The target was the HTH crp-type domain of the cyclic AMP receptor protein from Thermus thermophilus: EEARNRVAYALLKLLRQGLGPLFQIRHHELAALAGTSRETVSRVLHALAEEGVVRLGPGTVEVREAA

The starting antibody Fv, with heavy (HC) and light (LC) chains each numbered sequentially: VH: QVQLQQWGAGLLKPSETLSLTCAVYGGSFSSYHWSWIRQPPGKGLEWIGEIDHSGSATYNPSLKSRVTMSVDTSKNQFSLKVSSVTAADTAVYFCARVVVDDGEMDVWGKGTTVTVSS VL: QSVLTQPPSASGTPGQRVSISCSGSSSNIGAFYVWWYQQLPGTAPKLLIFDNNKRPSGVPDRFSGSKSGTSASLAISGLRSEDEADYYCAAYELRSRATVFGTGTKVTVL

Co-folded model of the target and the binder:
């Protein structure tokens, strides 16, 4: 909940800055922006990927556009 | 006590440009974001967009092609323009203060009724 | 989804508890804080609940919010005639970078 919110707000900030929707960002870098641990970011991103909100690749996170 | 006062032309013809302004009194302009929301008669709230004091704006994707927001930091004002209006743009338009980070709108203007004729 | 779904109406008698649901998705309610706004007839909306369950100063404690998964709920306990209003939930939507509102619920006090 809290961790998911932190990661989601960090992604939203990046998107509103005109970055993405495909980010060249490692999980530890996103963790720094979100104010949480790399392990937490990895767990949250994988959950979001299972739910179809993001797509993960080597060194990348992509926020998926609405279908 | 922060107050938002809004104004602009309330009666327009189709194809005209809607122009509204909101002035911020009694608080910091640069510490918050600023939003416009509209409500057609008998219908729900529709978010139009949000702008910060630097002029960086994010818009509702369904309206983005016709909407421009701007700020005048020297006057603590922000404005909305909606081009090429039709009857579908008839609504009450509200300005609001947005708390940064979490995003709630904690202060609202009283609303401006805009009617697009014929 | 770019829209949060609420029942169009809810009703109760004075003193009863009324609950309003707000249904979203993983990219909005499931990811972000939920806000609730009250709109009394003929007036501008007013912030009623922020950050899922917090009340601004001046909002009575008979108003409470909750969130579970991709859904949120507003409860009004001890319903009063002055609570007759439209209620809207709201949250950020990650996919569109926008704020999205619920469809709105008219609460009627019988």
């Amino acid at each position: 909940e809290e961790a998911r919110n932190r990661v989601a707000y960090a992604l939203l900030k990046l998107l509103r800055q005109g970055l993405g929707p495909l980010f060249q960002i490692r999980h530890h870098e996103l963790a720094a922006l979100a104010g949480t641990s790399r392990e937490t970011v990895s767990r949250v991103l994988h959950a979001l990927a299972e739910e179809g909100v993001v797509r993960l690749g080597p060194g990348t996170v992509e926020v998926r556009e609405a279908a | 006590q922060v107050q938002l006062q809004q104004w602009g032309a309330g009666l327009l013809k189709p194809s005209e440009t809607l122009s509204l302004t909101c002035a911020v009194y009694g608080g910091s302009f640069s510490s918050y974001h600023w939003s416009w929301i509209r409500q057609p008669p008998g219908k729900g709230l529709e978010w139009i967009g949000e702008i910060d004091h630097s002029g960086s704006a994010t818009y509702n994707p369904s309206l983005k092609s016709r909407v421009t927001m701007s700020v005048d930091t020297s006057k603590n004002q922000f404005s909305l323009k909606v081009s090429s209006v039709t009857a579908a743009d008839t609504a009450v338009y509200f300005c609001a203060r947005v708390v940064v980070d979490d995003g709630e709108m904690d202060v609202w203007g009283k609303g401006t009724t805009v009617t697009v004729s014929s | 989804q770019s829209v949060l779904t609420q029942p169009p109406s809810a009703s109760g008698t004075p003193g009863q508890r009324v609950s309003i649901s707000c249904s979203g998705s993983s990219s909005n309610i499931g990811a972000f804080y939920v806000w609730w706004y009250q709109q009394l007839p003929g007036t501008a909306p007013k912030l009623l609940i922020f950050d899922n369950n917090k009340r601004p100063s001046g909002v009575p404690d008979r108003f409470s919010g909750s969130k579970s998964g991709t859904s949120a709920s507003l409860a009004i306990s001890g319903l009063r005639s002055e609570d007759e209003a439209d209620y809207y939930c709201a949250a950020y939507e990650l996919r569109s970078r926008a704020t999205v509102f619920g469809t709105g619920t008219k609460v009627t006090v019988l």

Every structure and effect on binding here was computed rather than measured, with each outcome reflecting how a predicted interface was judged.

Round 1 was HC E104Y, and the prediction was that the target would find it an essentially unchanged partner. Neither glutamate nor tyrosine at this CDR-H3 position kept a steady contact with the target, which probably explains why trading a charge for a ring mattered so little. The starting design remained the parent, the best design so far and the basis for the next swap.

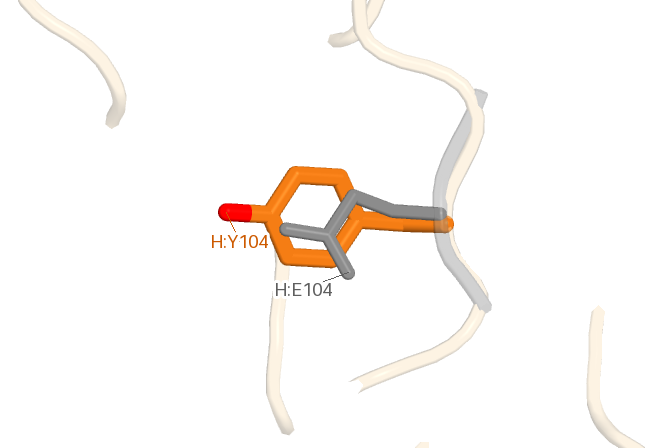
HC E104Y, with the old side chain gray and the new one orange; target residues, blue in close-ups, are too distant to appear here. The close-ups each come from a single predicted structure, whose polar contacts are dashed; a bond that most other predictions lack is treated as absent in the text.

Round 2, HC D102E, seemed to hurt predicted binding. This CDR-H3 residue made a backbone hydrogen bond to target Y9 both before and after its side chain was lengthened. LC Y33 even added a backbone hydrogen bond to target Y9, and LC R95 settled against target V53. The contacts did not explain the decline, and the swap was dropped.

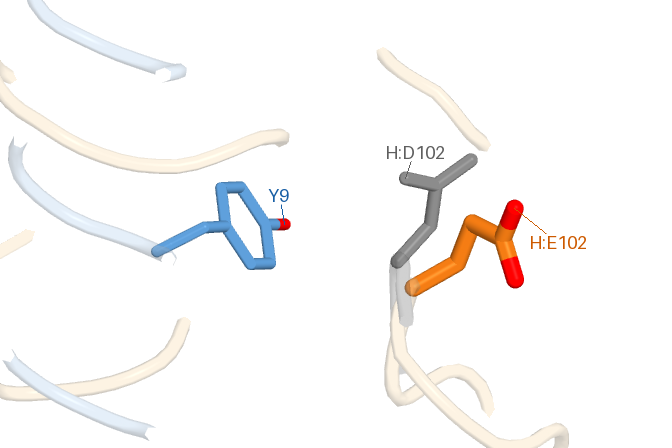
HC D102E beside target Y9.

Following LC F32I in round 3, the target was expected to be bound about as well as by the parent. The pose changed, however. The CDR-L1 phenylalanine had rested on the target's helical residues A8, Y9 and L12, whereas isoleucine lay against target Q24. The tie therefore did not show that isoleucine could do the ring's job, and F32 stayed.

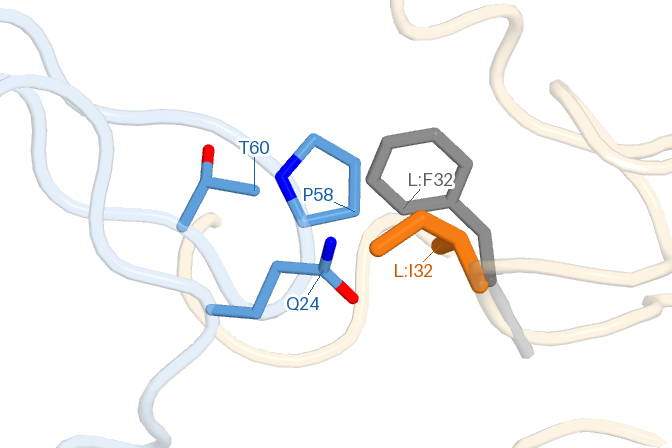
LC F32I with target Q24, P58 and T60, the old binder overlaid on the new pose.

In round 4, HC T58D greatly weakened modelled binding. The CDR-H2 threonine had leaned on target R16, and with aspartate the binder could no longer be placed reliably. An acid near arginine may sound attractive, but HC E50 already formed a salt bridge with that residue, so another negative charge may have been poorly accommodated. The parent was kept.

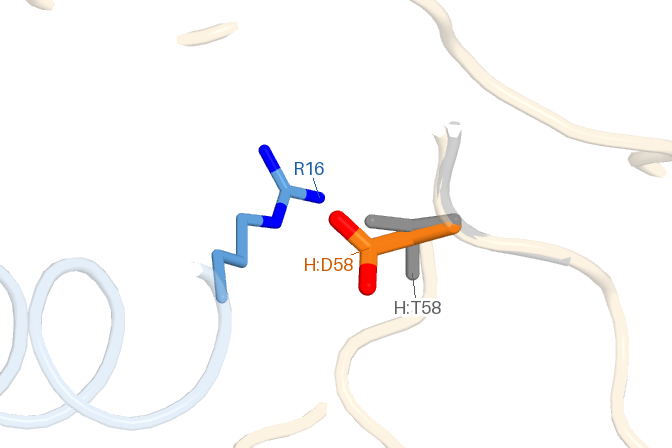
HC T58D beside target R16.

The HC T58Y variant of round 5 was predicted to bind less avidly than the parent. Tyrosine still touched target R16, while LC Y33 gained a hydrogen bond to target E2 and LC R95 reached target V53. However, HC D102 lost its backbone hydrogen bond to target Y9, and LC L94 came off target L15. The bulky ring may have nudged the interface out of register, and threonine stayed.

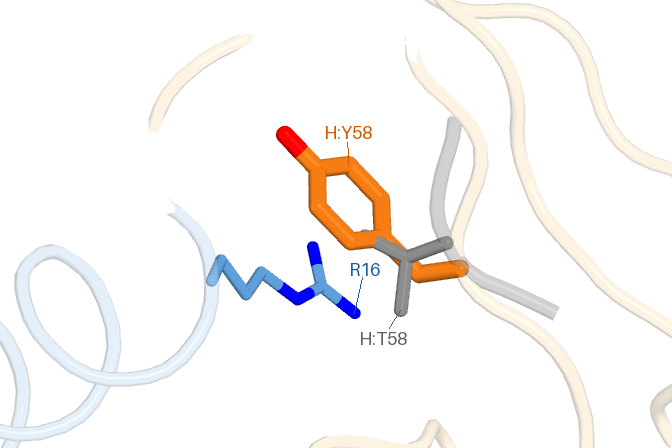
HC T58Y beside target R16.

With LC L94Y engineered in for round 6, the target was predicted to find the binder a far looser partner. This CDR-L3 leucine had nestled among target L11, L12, L15 and V63, and the tyrosine variant had no dependable pose. A larger, rigid ring with a polar tip probably fitted that aliphatic patch badly. The swap was discarded.

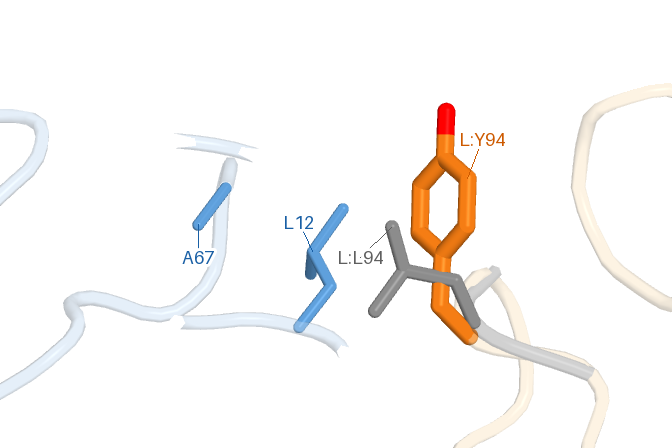
LC L94Y with target L12 and A67, the old binder overlaid on the new pose.

Round 7 combined LC A31D, L94V and R97W, which seemed to hurt predicted binding severely. In the parent, LC A31 in CDR-L1 grazed target R4, N5 and A8, and LC L94 occupied the hydrophobic patch. LC R97 in CDR-L3 lay against target L15, hydrogen-bonded to its backbone, and made a backbone hydrogen bond to target R16. The variant gave no trustworthy pose and was dropped. Valine's shorter reach or the loss of arginine's polar group could have contributed, but no swap could be blamed individually.

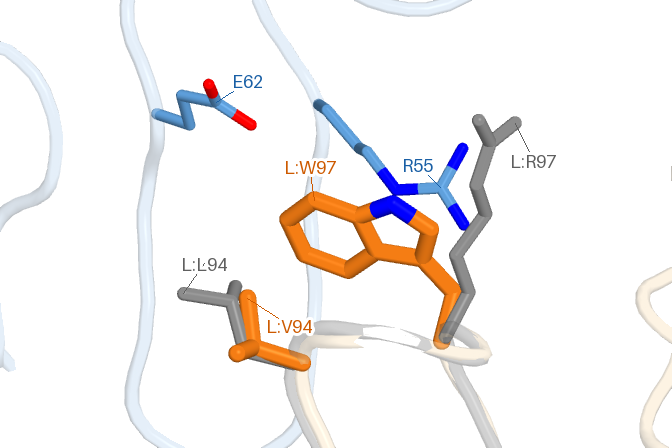
LC R97W and L94V with target R55 and E62, the old binder overlaid on the new pose.

After HC D101Y in round 8, the target was expected to be held about as well as by the parent. The CDR-H3 aspartate had only brushed target Y9, whereas tyrosine packed against it. LC Y33 also met target E1, and LC N52 hydrogen-bonded to that residue, but LC K67 came close to the like-charged target R4. Repulsion may have offset the gains, and the parent stood.

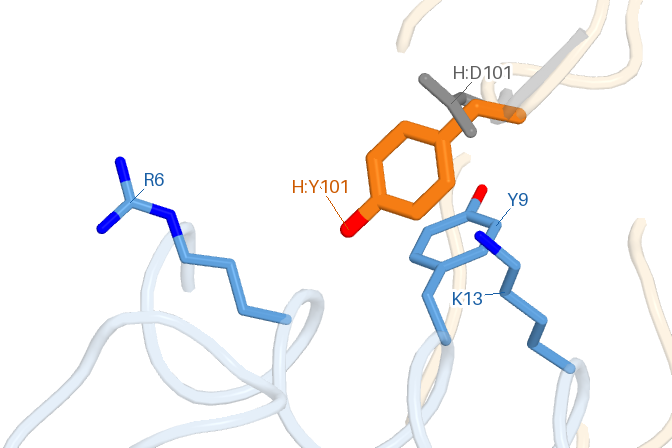
HC D101Y with target R6, Y9 and K13.

In round 9, LC Y33F, R95D and R97W together sharply weakened computed binding. LC Y33 in CDR-L1 had rested on target N5 and Y9. LC R95 in CDR-L3 had hydrogen-bonded to the backbone of target G52, R64 and E65 while lying against E65 and A66. No convincing pose remained, and the set was rejected. Losing both arginines as donors to the target backbone was a plausible cause, though the swaps were not separated. R97W had also appeared in round 7, again in company.

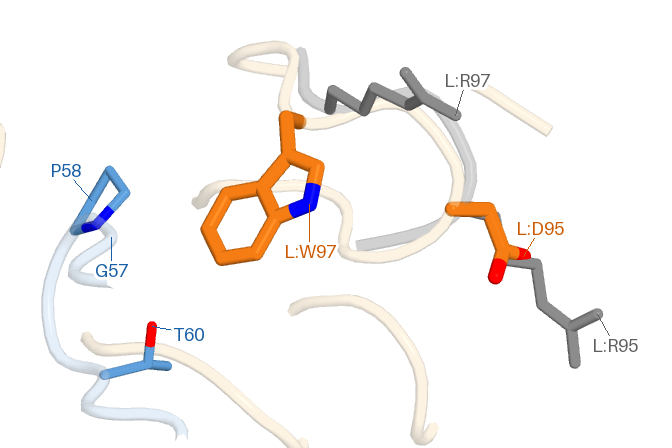
LC R97W and R95D with target G57, P58 and T60, the old binder overlaid on the new pose.

Round 10 introduced LC D51N, and the target was predicted to find this a tighter partner. Neither residue at this CDR-L2 position touched the target consistently, so direct contacts did not explain the gain. Replacing an acid with a similarly sized neutral amide might have improved the electrostatics or settled nearby loops. This variant became the parent.

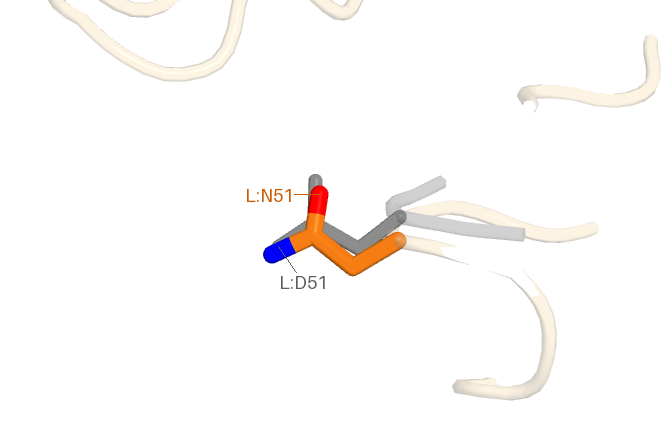
LC D51N, with no target residue near enough to draw.

Round 11, LC Y92W, appeared to damage modelled binding badly. The CDR-L3 tyrosine had sat against target Y9 and L12, and with tryptophan the complex could not be placed with confidence. Being aromatic was evidently not enough, perhaps because the fused rings were too broad for the space. Tyrosine was retained.

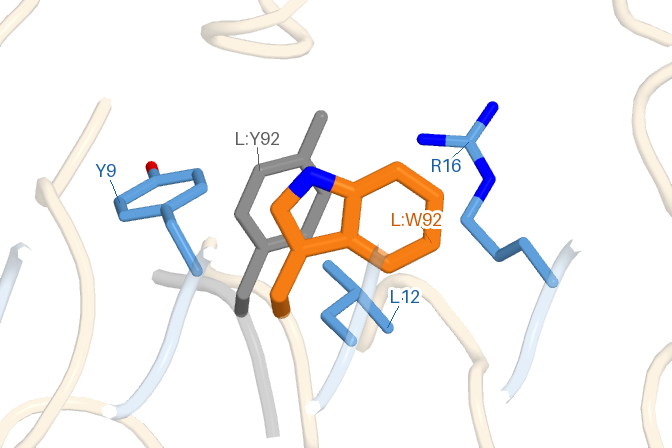
LC Y92W with target Y9, L12 and R16.

Following LC Y33M in round 12, the target was expected to be bound better than by the parent. Methionine kept the contact with target N5 but gave up the one with target Y9, and HC D102 lost its backbone hydrogen bond to that same tyrosine. A flexible side chain may have fitted more comfortably, although the lost contacts offered no clear explanation. The swap was carried forward alongside LC D51N.

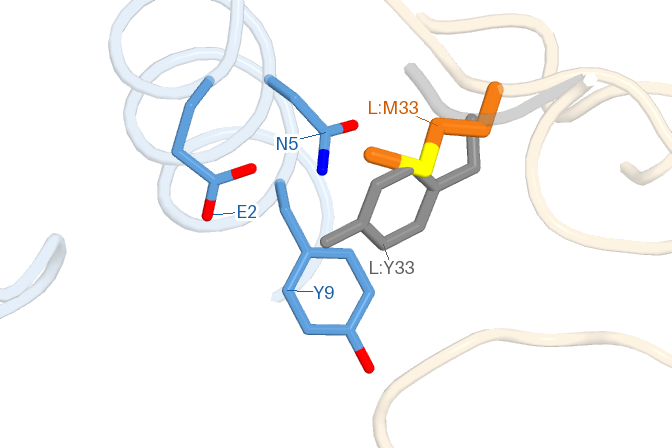
LC Y33M with target E2, N5 and Y9.

In round 13, HC S56N, HC D102T and the reversion LC M33Y together strengthened predicted binding. HC position 56 in CDR-H2 only skimmed target R16 either way, and HC position 102 had no lasting contact before or after. The restored LC Y33 lay against target E2 and N5 and made a backbone hydrogen bond to N5. Elsewhere, HC D101 gained packing against target Y9, while LC Y92 lost a contact it had been making with target R16.

All three swaps entered the new parent. Since methionine had just beaten tyrosine, the HC changes may have altered what suited LC position 33, but their separate contributions were unknown.

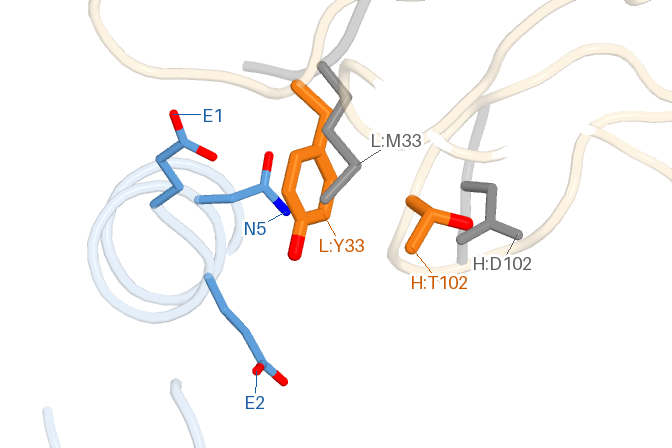
LC M33Y and HC D102T with target E1, E2 and N5.

With LC T99Q built in for round 14, the target was predicted to find the binder much the same partner. Threonine had made glancing contact with target R16 from CDR-L3, and glutamine made no steady contact. HC D101 gained a backbone hydrogen bond to target N5 and LC Y33 reached target E1, while LC S27 left target V53. These shifts may have balanced out, and the swap was not kept.

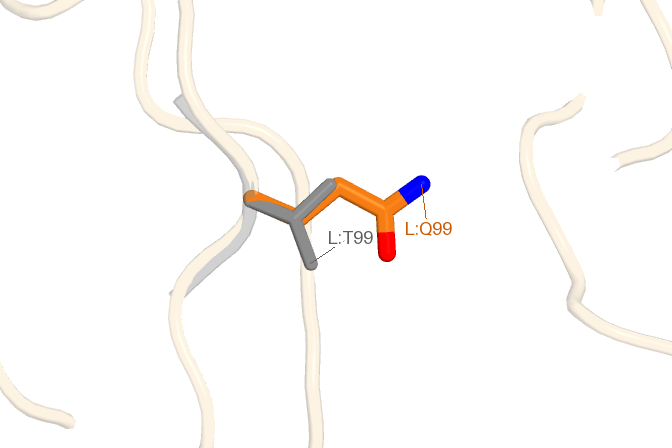
LC T99Q, with no target residue near enough to draw.

Round 15 brought HC V100I, D101S and E104Y, a CDR-H3 set that looked binding-neutral in the prediction. Isoleucine grazed target Y9 as valine had, and HC position 104 still had no steady contact. Serine kept the backbone hydrogen bond that HC D101 made to target Y9 but lost the packing, and LC S27 slipped off target V53. A backbone interaction can survive a change of side chain, which may explain the tolerance. The parent stayed.

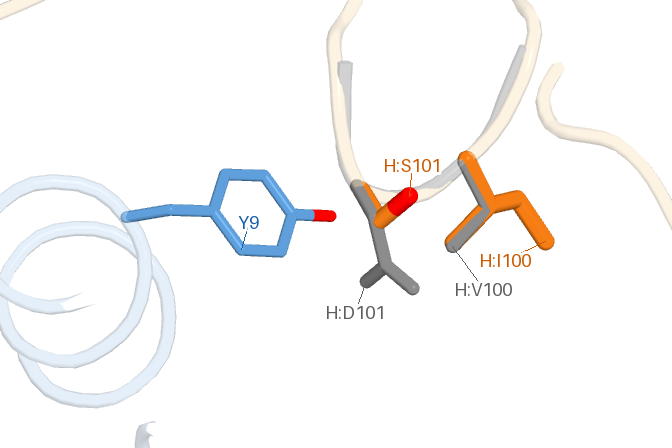
HC D101S and V100I beside target Y9.

The LC F32I variant, made on the current parent in round 16, was predicted to bind far less avidly. This time isoleucine touched the same target residues as phenylalanine: A8, Y9 and L12. New backbone hydrogen bonds linked HC V100 to target Y9 and LC A31 to target N5, and LC S26 met target E51. However, HC D101 lost both its packing and its backbone hydrogen bond with target Y9, and LC Y33 lost its backbone hydrogen bond to target N5.

The branched side chain probably supported the surrounding loops less well than the flat ring. A swap that had tied in round 3, on another parent and in another pose, was thus firmly rejected here.

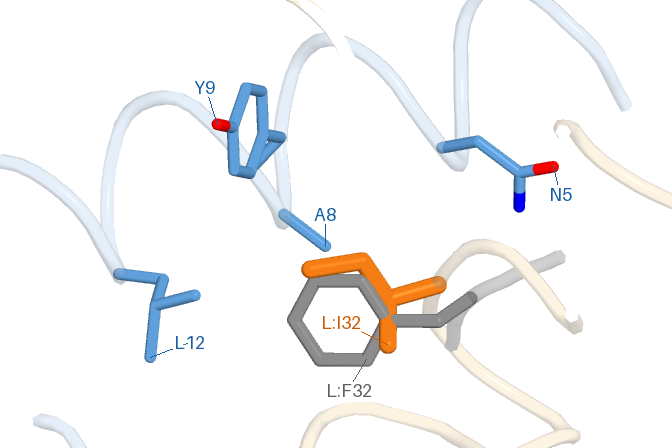
LC F32I with target N5, A8, Y9 and L12.

The best design came from round 13 and differed from the start by HC S56N, HC D102T and LC D51N. It had a confidently modelled interface and was predicted to bind far better than the starting Fv.

Its sequence was: VH: QVQLQQWGAGLLKPSETLSLTCAVYGGSFSSYHWSWIRQPPGKGLEWIGEIDHSGNATYNPSLKSRVTMSVDTSKNQFSLKVSSVTAADTAVYFCARVVVDTGEMDVWGKGTTVTVSS VL: QSVLTQPPSASGTPGQRVSISCSGSSSNIGAFYVWWYQQLPGTAPKLLIFNNNKRPSGVPDRFSGSKSGTSASLAISGLRSEDEADYYCAAYELRSRATVFGTGTKVTVL

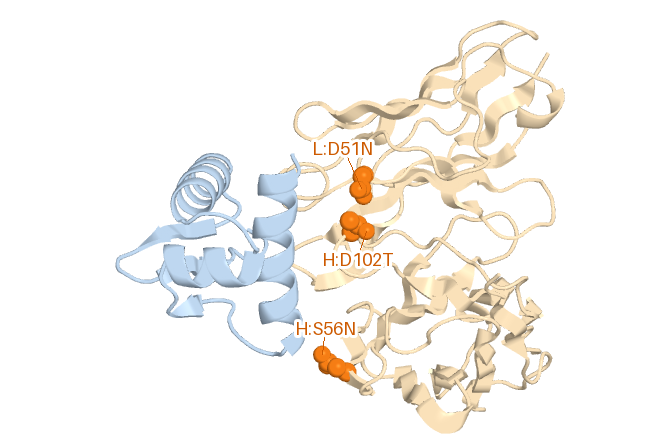
The whole final complex, with the target pale blue, the binder pale orange and side chains that differ from the start as orange spheres.

Overall, the predictions favored a close hydrophobic fit from the light chain: phenylalanine at LC 32 against target A8, Y9 and L12, tyrosine at LC 92 against target Y9 and L12, and leucine at LC 94 among target L11, L12, L15 and V63. Target R16 was served by an acid at HC 50 and a small, neutral threonine at HC 58. Arginines at LC 95 and 97, against target A66 and L15 respectively, looked worth keeping, although they were only changed in combinations.

There was more freedom around that core. LC 33 accepted methionine or tyrosine depending on context, and HC 100, 101 and 104 tolerated the swaps tried. The retained changes all lay at positions with little direct contact, favoring neutral asparagine at LC 51 and, as a set with LC Y33, asparagine at HC 56 and threonine at HC 102. The predictions argued against larger rings at LC 92, an aromatic tyrosine at LC 94, isoleucine at LC 32, aspartate or tyrosine at HC 58, and glutamate at HC 102.